The binder, an antibody Fv, covered a largely helical, charge-rich face of ribosome hibernation promoting factor from Planctomycetota. All structures and binding effects described here were computed, and none was measured. Residues are numbered sequentially along each chain, with binder residues marked heavy or light.

Target sequence: MQLTVKSRHVEVPEEIRKYAETKASKLPRFLDRISAIEFVLDQESDLWTAELIVKVDRASDFVAKETGPDRYALIDSIVEKVERQLIRHKEKVKDHHPRQNH

Starting design: VH: QVQLQQSGPELVKPGASVKISCKASGYTFTDYEMNWVKQRPGQGLEWIGRIIPLMDSANYSEKFKGKATLTADKSSSTAYMHLSSLTSVDSAVYFCARKPLFRRPLFGMDYWGQGTSVTVSS VL: DILLTQSPAILSVSPGERVSLSCRASQSVVLALHWYQQRTNGSPRPLIKYASTLESGIPSRFSGSGSGTDFTLNINSVESEDIADYFCQQDFGTTTTFGAGTKLELK

Structure prediction before any mutation:
Amino acid sequence: MQLTVKSRHVEVPEEIRKYAETKASKLPRFLDRISAIEFVLDQESDLWTAELIVKVDRASDFVAKETGPDRYALIDSIVEKVERQLIRHKEKVKDHHPRQNH
Amino acid sequence: QVQLQQSGPELVKPGASVKISCKASGYTFTDYEMNWVKQRPGQGLEWIGRIIPLMDSANYSEKFKGKATLTADKSSSTAYMHLSSLTSVDSAVYFCARKPLFRRPLFGMDYWGQGTSVTVSS
Amino acid sequence: DILLTQSPAILSVSPGERVSLSCRASQSVVLALHWYQQRTNGSPRPLIKYASTLESGIPSRFSGSGSGTDFTLNINSVESEDIADYFCQQDFGTTTTFGAGTKLELK
């Protein structure tokens, strides 16, 4: 599994990189076919935009994007959004009966 | 008032099986994973595995594959661990411990059950 | 498997002393390192999460530091109630491991 943290306009501070890496390390608990994880963090004026792209073998990418003033809160939010997408995806593959996905 | 109430002590013979329960209350069961940890007398902590009840999905330490089977019943908010083919090295206290799936900051195992003593005697 | 090595195995101290307990990982766990206290006959008690964040209800004399492979638990002024076993736990990825523990005892 390959993990990258990048930005178009700024250096990503080491503390933010560590936080993103630590949060992303838990994503395989939800789905074991993850091949790559990419964080893109960028600043526009007083706001940050964070995007998380999770690539899965033989499936579409899982993506979340948010804008806000707090980089840690953004990382938390987009990781949780992708976690919920991965859970829903695994439940569909594992369970062919729709009522179990409520 | 989070509680993880484990089933009572077990005294069993070699070769038998045991099923330990961990009943959760005071929180949303499906927002957490449930971990199981072994501790032999005077020894450290060994992770056995975890179950994510929301997904009915379990992962195991390599050492405990074939020994432990983890299940959960969402309707009763109860996690179970089945231990098979017991021998003297399986005599230990077994803990359940929850860990948040979605909380921030990320937590470790933030609440532990009281432990279940399993004694395998010849 | 990520091996956690705790040192020392046993640490004898007097009340009021500052102590430092070491946990070293065989490979980087970044920030995914947690500390637990276990008193005799008790369940493990969470102390520190994410290397340095104090758990709710834990006295401020406890602190944690480190990232990557080298981590430290500090007790600024040991009290008699701090006599216990201390375990580190790594939680990077899909599996977890515990260190063998440090036993803290009074002189």

The starting design served as the initial template, the running best against which each trial was compared.

Trial 1 changed heavy Leu101 to Phe and light Asp91 to Pro. The leucine had rested against target Phe30, and the aspartate had held target Lys26 through a salt bridge and a backbone hydrogen bond. The result was a large predicted loss. The variant could not be placed reliably, and the roles of added bulk and lost charge could not be separated.

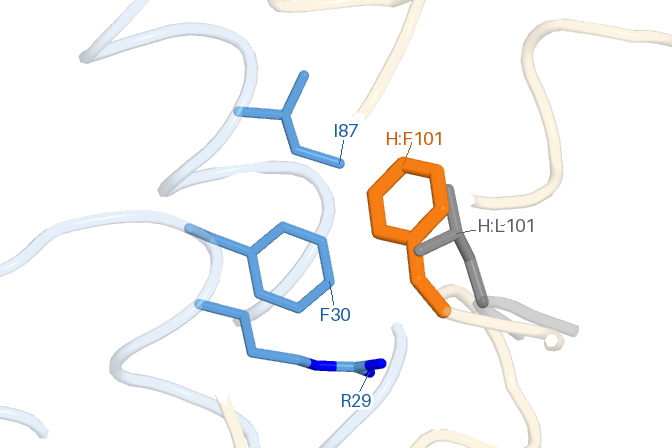
Heavy Leu101 to Phe, overlaid on the template pose near target Arg29, Phe30 and Ile87, with the old side chain gray, the new orange and the target blue. In every panel, a dashed line is a polar contact in that particular model; the description keeps to bonds found in a majority of the models.

Trial 2 changed light Phe92 to Tyr, where the ring lay against target Ser25. Predicted binding was essentially unchanged, and the template stood. Tyrosine kept that contact and added a hydrogen bond to target Glu21, perhaps worth little more than the bonds to water it replaced.

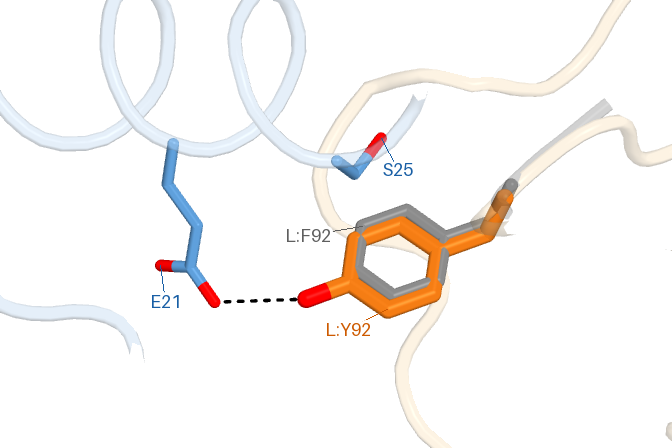
Light Phe92 to Tyr, with target Glu21 and Ser25.

In trial 3, heavy Leu54 to Ile altered a CDR-H2 residue touching target Ile87. A predicted gain made this the new template. Isoleucine touched the same residue, while heavy Ser57 lost its hydrogen bond to target Lys90, so the contacts did not explain the gain.

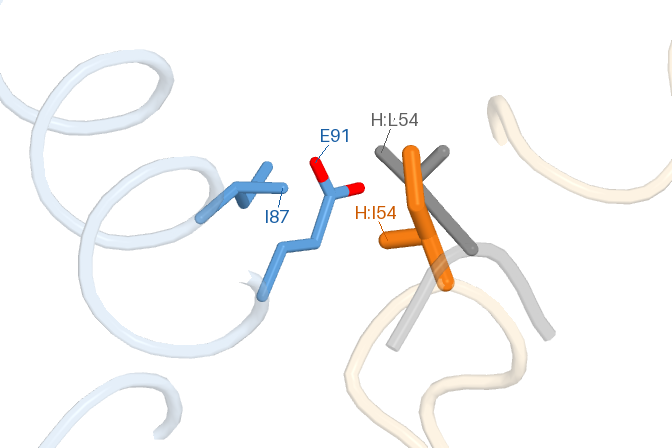
Heavy Leu54 to Ile, with target Ile87 and Glu91.

Trial 4 changed heavy Arg103 to Thr in CDR-H3, where arginine had made a backbone hydrogen bond to target Lys23. It gave a predicted gain and was carried forward. Threonine nestled against Lys23 and formed side-chain and backbone hydrogen bonds with both it and target Glu83, while heavy Arg104 gained a salt bridge to target Glu80. A compact, neutral residue probably fitted beside the lysine better than a long, positive one.

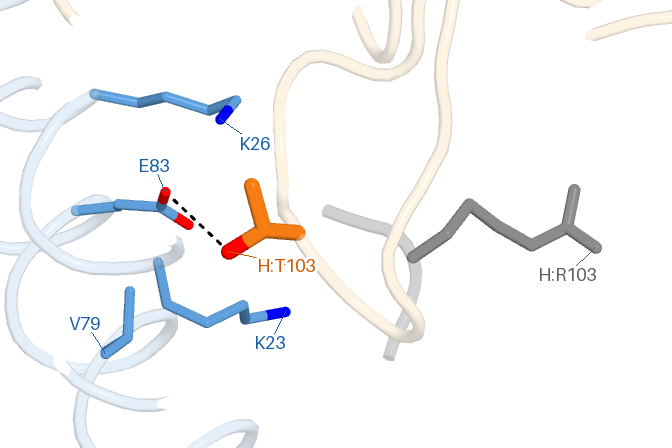
Heavy Arg103 to Thr, with target Lys23, Lys26 and Glu83 and the old binder overlaid on the new pose.

Trial 5 combined heavy Met55 to Ile with heavy Thr103 to Arg. The methionine lay against target Phe30, Ile87 and Lys90, and the threonine bonded to Lys23 and Glu83. The pair produced a predicted loss. Isoleucine kept the methionine's partners, but arginine only grazed Lys23. Undoing trial 4 could account for the loss, leaving the isoleucine's effect uncertain.

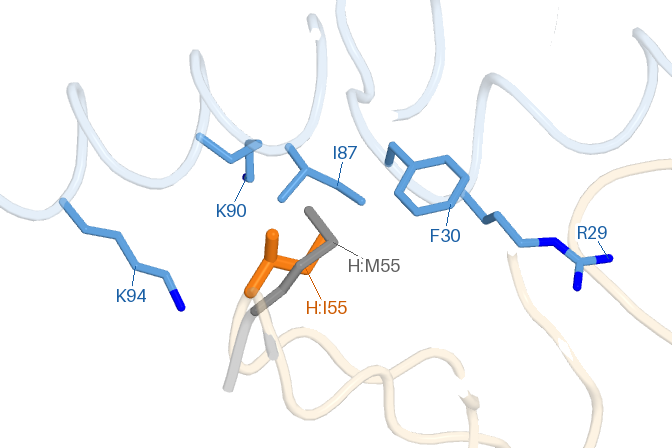
Heavy Met55 to Ile, with target Phe30, Ile87 and Lys90.

Trial 6 changed heavy Phe102 to Leu. The ring had spread across target Glu80, Glu83, Arg84 and Ile87 on one helix. A predicted loss followed. Leucine reached only Glu83, suggesting that a broad ring was needed to cover Ile87 and the nonpolar stems of the charged side chains.

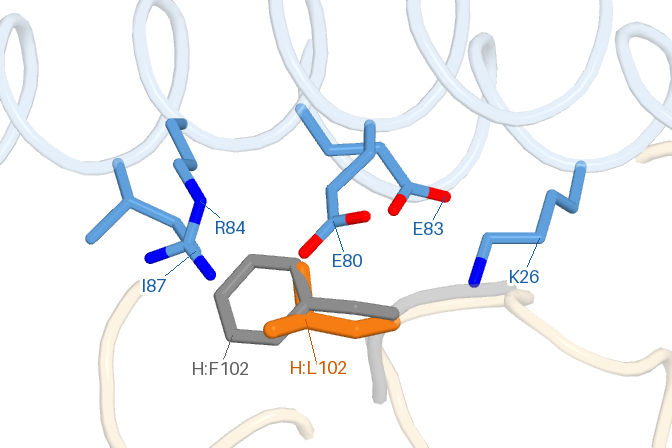
Heavy Phe102 to Leu, with target Glu80, Glu83, Arg84 and Ile87.

Trial 7 tested heavy Phe102 to Asp at the same helical patch. This too was a predicted loss. Aspartate gave up the ring's packing and sat close to target Glu80, probably adding repulsion to the cost of lost coverage.

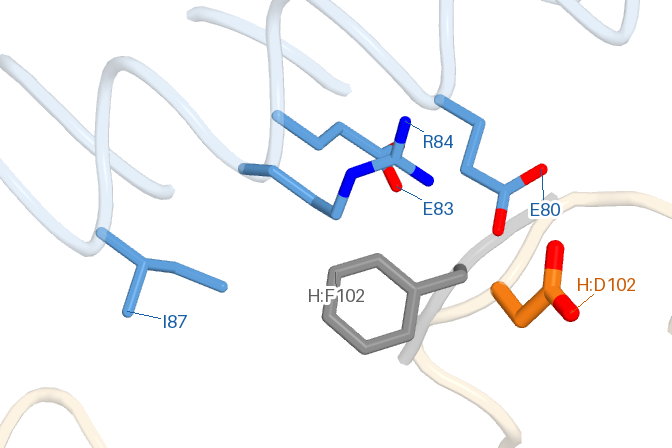
Heavy Phe102 to Asp, with target Glu80, Glu83, Arg84 and Ile87.

Trial 8 repeated light Phe92 to Tyr, beside target Ser25, on the updated template. Again the prediction hardly moved. The hydrogen bond to target Glu21 reappeared without evident benefit.

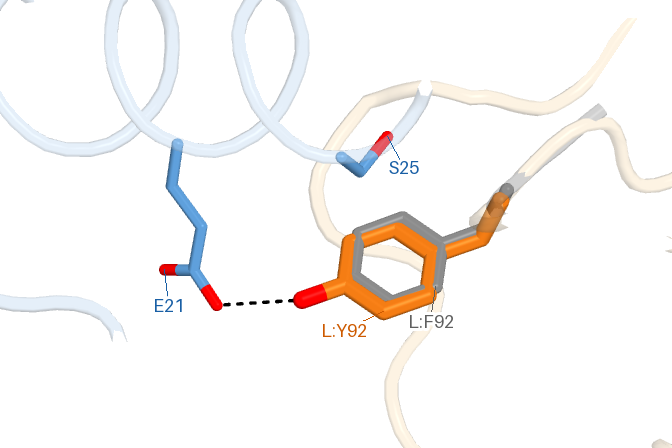
Light Phe92 to Tyr, with target Glu21 and Ser25.

In trial 9, light Leu31 to Arg replaced a CDR-L1 residue that touched target Lys18 and Thr22 and made a backbone hydrogen bond to the latter. The outcome was a predicted loss. Arginine exchanged those contacts for a salt bridge to target Glu15, and heavy Leu106 and light Ser67 lost their packing against target Tyr19 and Lys18, respectively. The new charge pair apparently could not replace a close nonpolar fit.

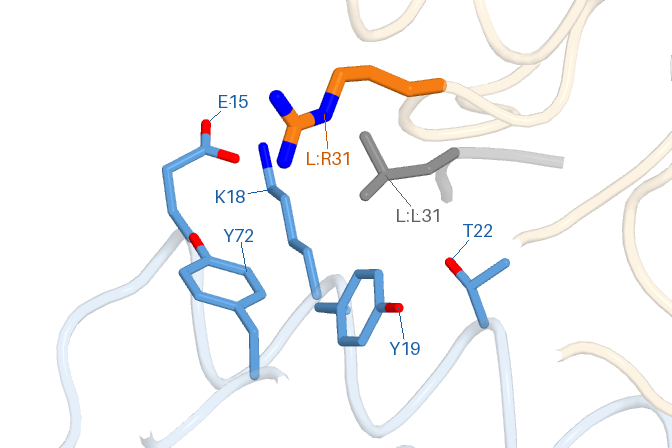
Light Leu31 to Arg, with target Glu15, Lys18, Tyr19 and Thr22.

Trial 10 paired heavy Leu101 to Ile, beside target Phe30, with light Asp91 to Arg, where the aspartate had a backbone hydrogen bond to target Lys26. The predicted loss was large, and no dependable binding arrangement emerged. A positive charge near target Lys26 and Arg29 was a plausible cause, but as in trial 1, neither edit was isolated.

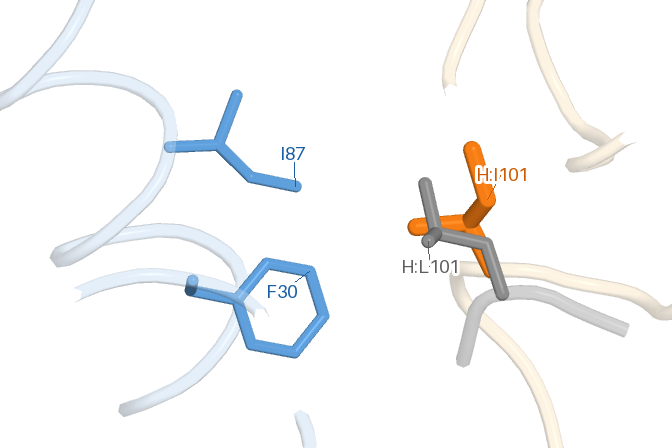
Heavy Leu101 to Ile, overlaid on the template pose near target Phe30 and Ile87.

Trial 11 changed heavy Thr103 to Ser, trimming the residue that bonded to target Lys23 and Glu83. Predicted binding stayed level, and threonine was retained. Serine kept the backbone bonds and the side-chain bond to Glu83, but lost the packing and side-chain bond to Lys23, which therefore seemed dispensable.

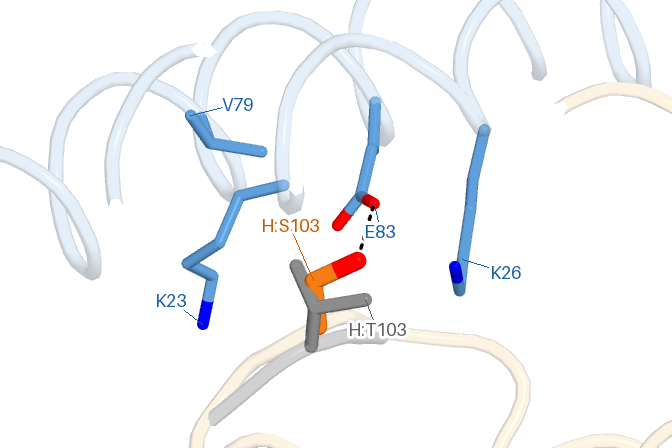
Heavy Thr103 to Ser, with target Lys23, Lys26 and Glu83.

Trial 12 changed heavy Phe102 to Tyr, over target Glu80, Glu83, Arg84 and Ile87. There was neither a predicted gain nor a loss, so the template stood. Tyrosine covered the same patch and added a hydrogen bond to Arg84. The ring appeared to matter more than the hydroxyl.

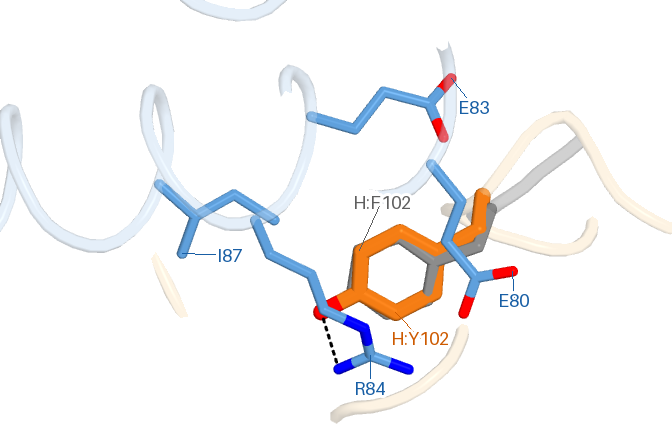
Heavy Phe102 to Tyr, with target Glu80, Glu83, Arg84 and Ile87.

Trial 13 combined heavy Pro105 to Gly with light Leu31 to Ile. The proline had only brushed target Lys23, while the leucine lay against target Lys18 and Thr22. Together the edits gave a predicted gain, and both entered the template. Glycine made backbone hydrogen bonds to target Tyr19, Lys23 and Asp76, and heavy Leu106 gained contact with Thr22. Isoleucine kept the leucine's packing but lost its backbone bond to Thr22. Glycine's flexibility and free amide may have let the loop settle closer, although neither edit was tested alone.

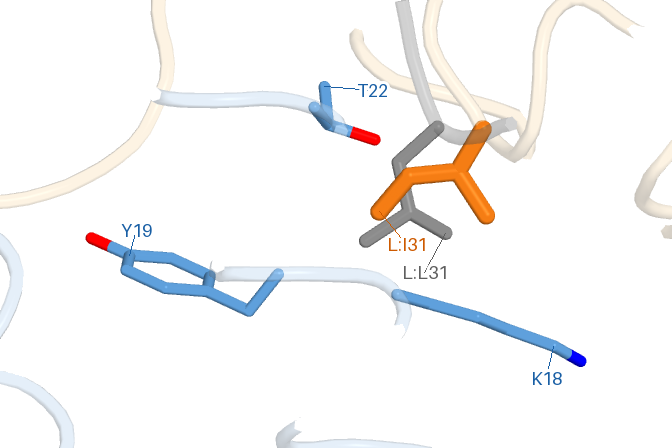
Light Leu31 to Ile, with target Lys18, Tyr19 and Thr22.

Trial 14 changed heavy Arg104 to Ser, removing a side chain that lay along target Asp76 and formed a salt bridge with Glu80. It registered a predicted loss. Serine made only marginal contact with target Lys23, and heavy Thr103 and Gly105 each lost a hydrogen bond. This acidic patch probably favored arginine's reach and charge.

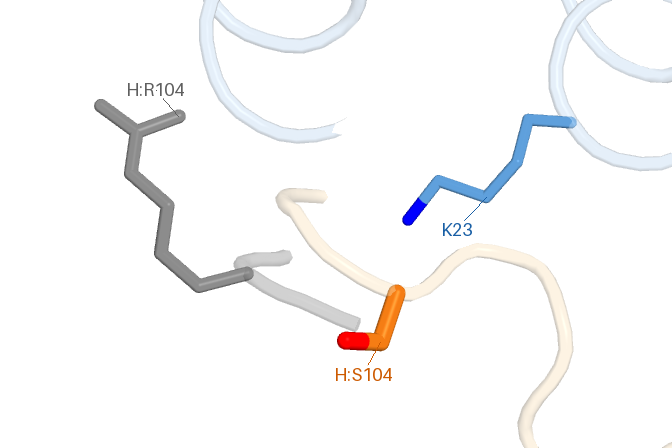
Heavy Arg104 to Ser, with target Lys23 and the old binder overlaid on the new pose.

Trial 15 joined heavy Met55 to Leu, against target Phe30, Ile87 and Lys90, with heavy Phe102 to Leu, on the patch from target Glu80 to Ile87. A predicted loss resulted. Heavy Leu55 kept the methionine's partners, whereas heavy Leu102 no longer reached Glu80, and hydrogen bonds from heavy Thr103 and Gly105 weakened the pattern further by dropping out. Given trial 6, removing the ring was a sufficient explanation.

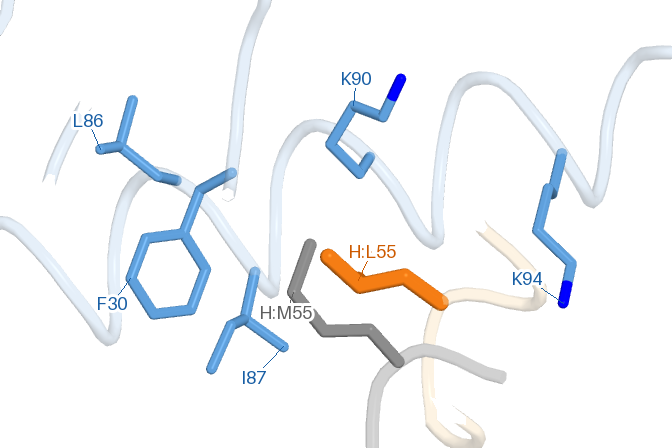
Heavy Met55 to Leu, with target Phe30, Ile87 and Lys90.

Trial 16 made heavy Phe102 to Leu, on that same patch, alongside heavy Phe107 to Arg, at a position without stable target contact. The combination was a predicted loss. Leucine touched only target Glu80 and Glu83, heavy Arg104 lost contact with target Asp76, and heavy Arg107 found no steady partner. The missing ring at heavy 102 again offered a likely reason, with the added arginine's share unknown.

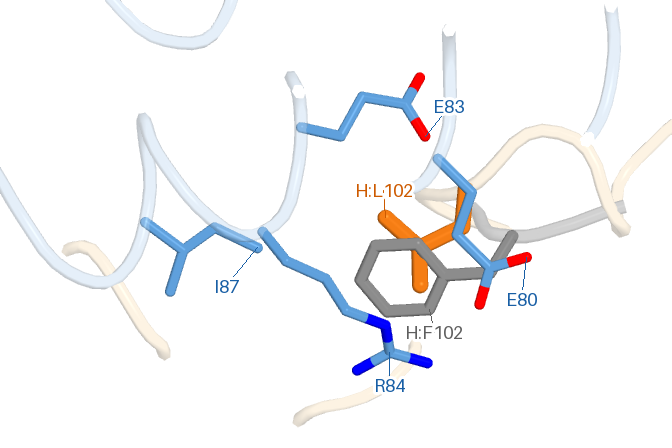
Heavy Phe102 to Leu, with target Glu80, Glu83, Arg84 and Ile87.

Trial 17 changed heavy Thr103 to Pro, where threonine now bonded to target Lys23 through both backbone and side chain. Predicted binding was about the same, and threonine stayed. Proline kept only the backbone bond, suggesting that compactness and loop shape mattered more than a hydroxyl.

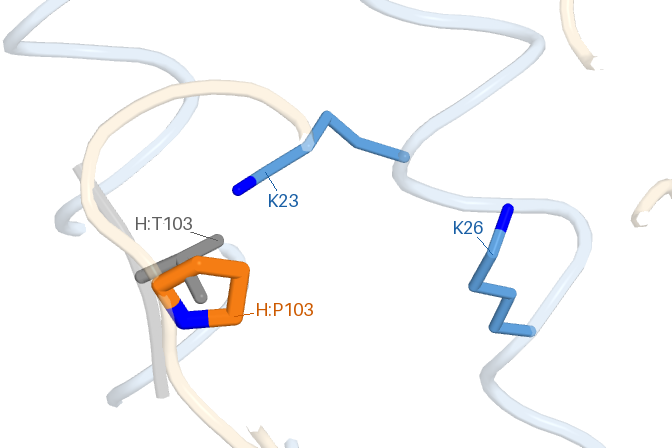
Heavy Thr103 to Pro, with target Lys23 and Lys26.

The best design was the template from trial 13, carrying heavy Leu54 to Ile, Arg103 to Thr and Pro105 to Gly, plus light Leu31 to Ile. It showed a large predicted gain over the start, with a confidently modelled interface.

Final design: VH: QVQLQQSGPELVKPGASVKISCKASGYTFTDYEMNWVKQRPGQGLEWIGRIIPIMDSANYSEKFKGKATLTADKSSSTAYMHLSSLTSVDSAVYFCARKPLFTRGLFGMDYWGQGTSVTVSS VL: DILLTQSPAILSVSPGERVSLSCRASQSVVIALHWYQQRTNGSPRPLIKYASTLESGIPSRFSGSGSGTDFTLNINSVESEDIADYFCQQDFGTTTTFGAGTKLELK

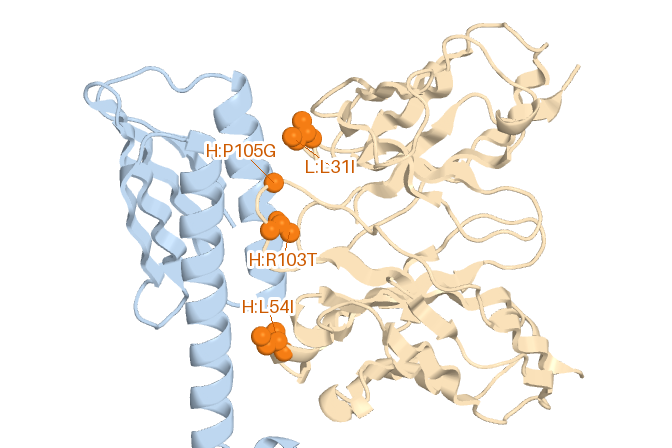
The whole final complex, with the target pale blue, the binder pale orange and side chains that differ from the start as orange spheres.

The predictions favored an interface centered on CDR-H3. They called for an aromatic ring at heavy 102 across target Glu80, Glu83, Arg84 and Ile87, a compact neutral residue at heavy 103 beside target Lys23, and arginine at heavy 104 facing target Asp76 and Glu80. Glycine at heavy 105 was favored together with isoleucine at light 31, a nonpolar contact for target Lys18 and Thr22. Isoleucine was preferred to leucine at heavy 54. In the final model, heavy Met55 covered target Phe30, Ile87 and Lys90, while heavy Glu33 and light Asp91 paired with target Arg29.

The predictions argued against leucine or aspartate at heavy 102, arginine at heavy 103 or light 31, serine at heavy 104, and above all the joint replacement of heavy Leu101 and light Asp91. Extra hydrogen bonds from tyrosine at heavy 102 or light 92 brought no predicted gain.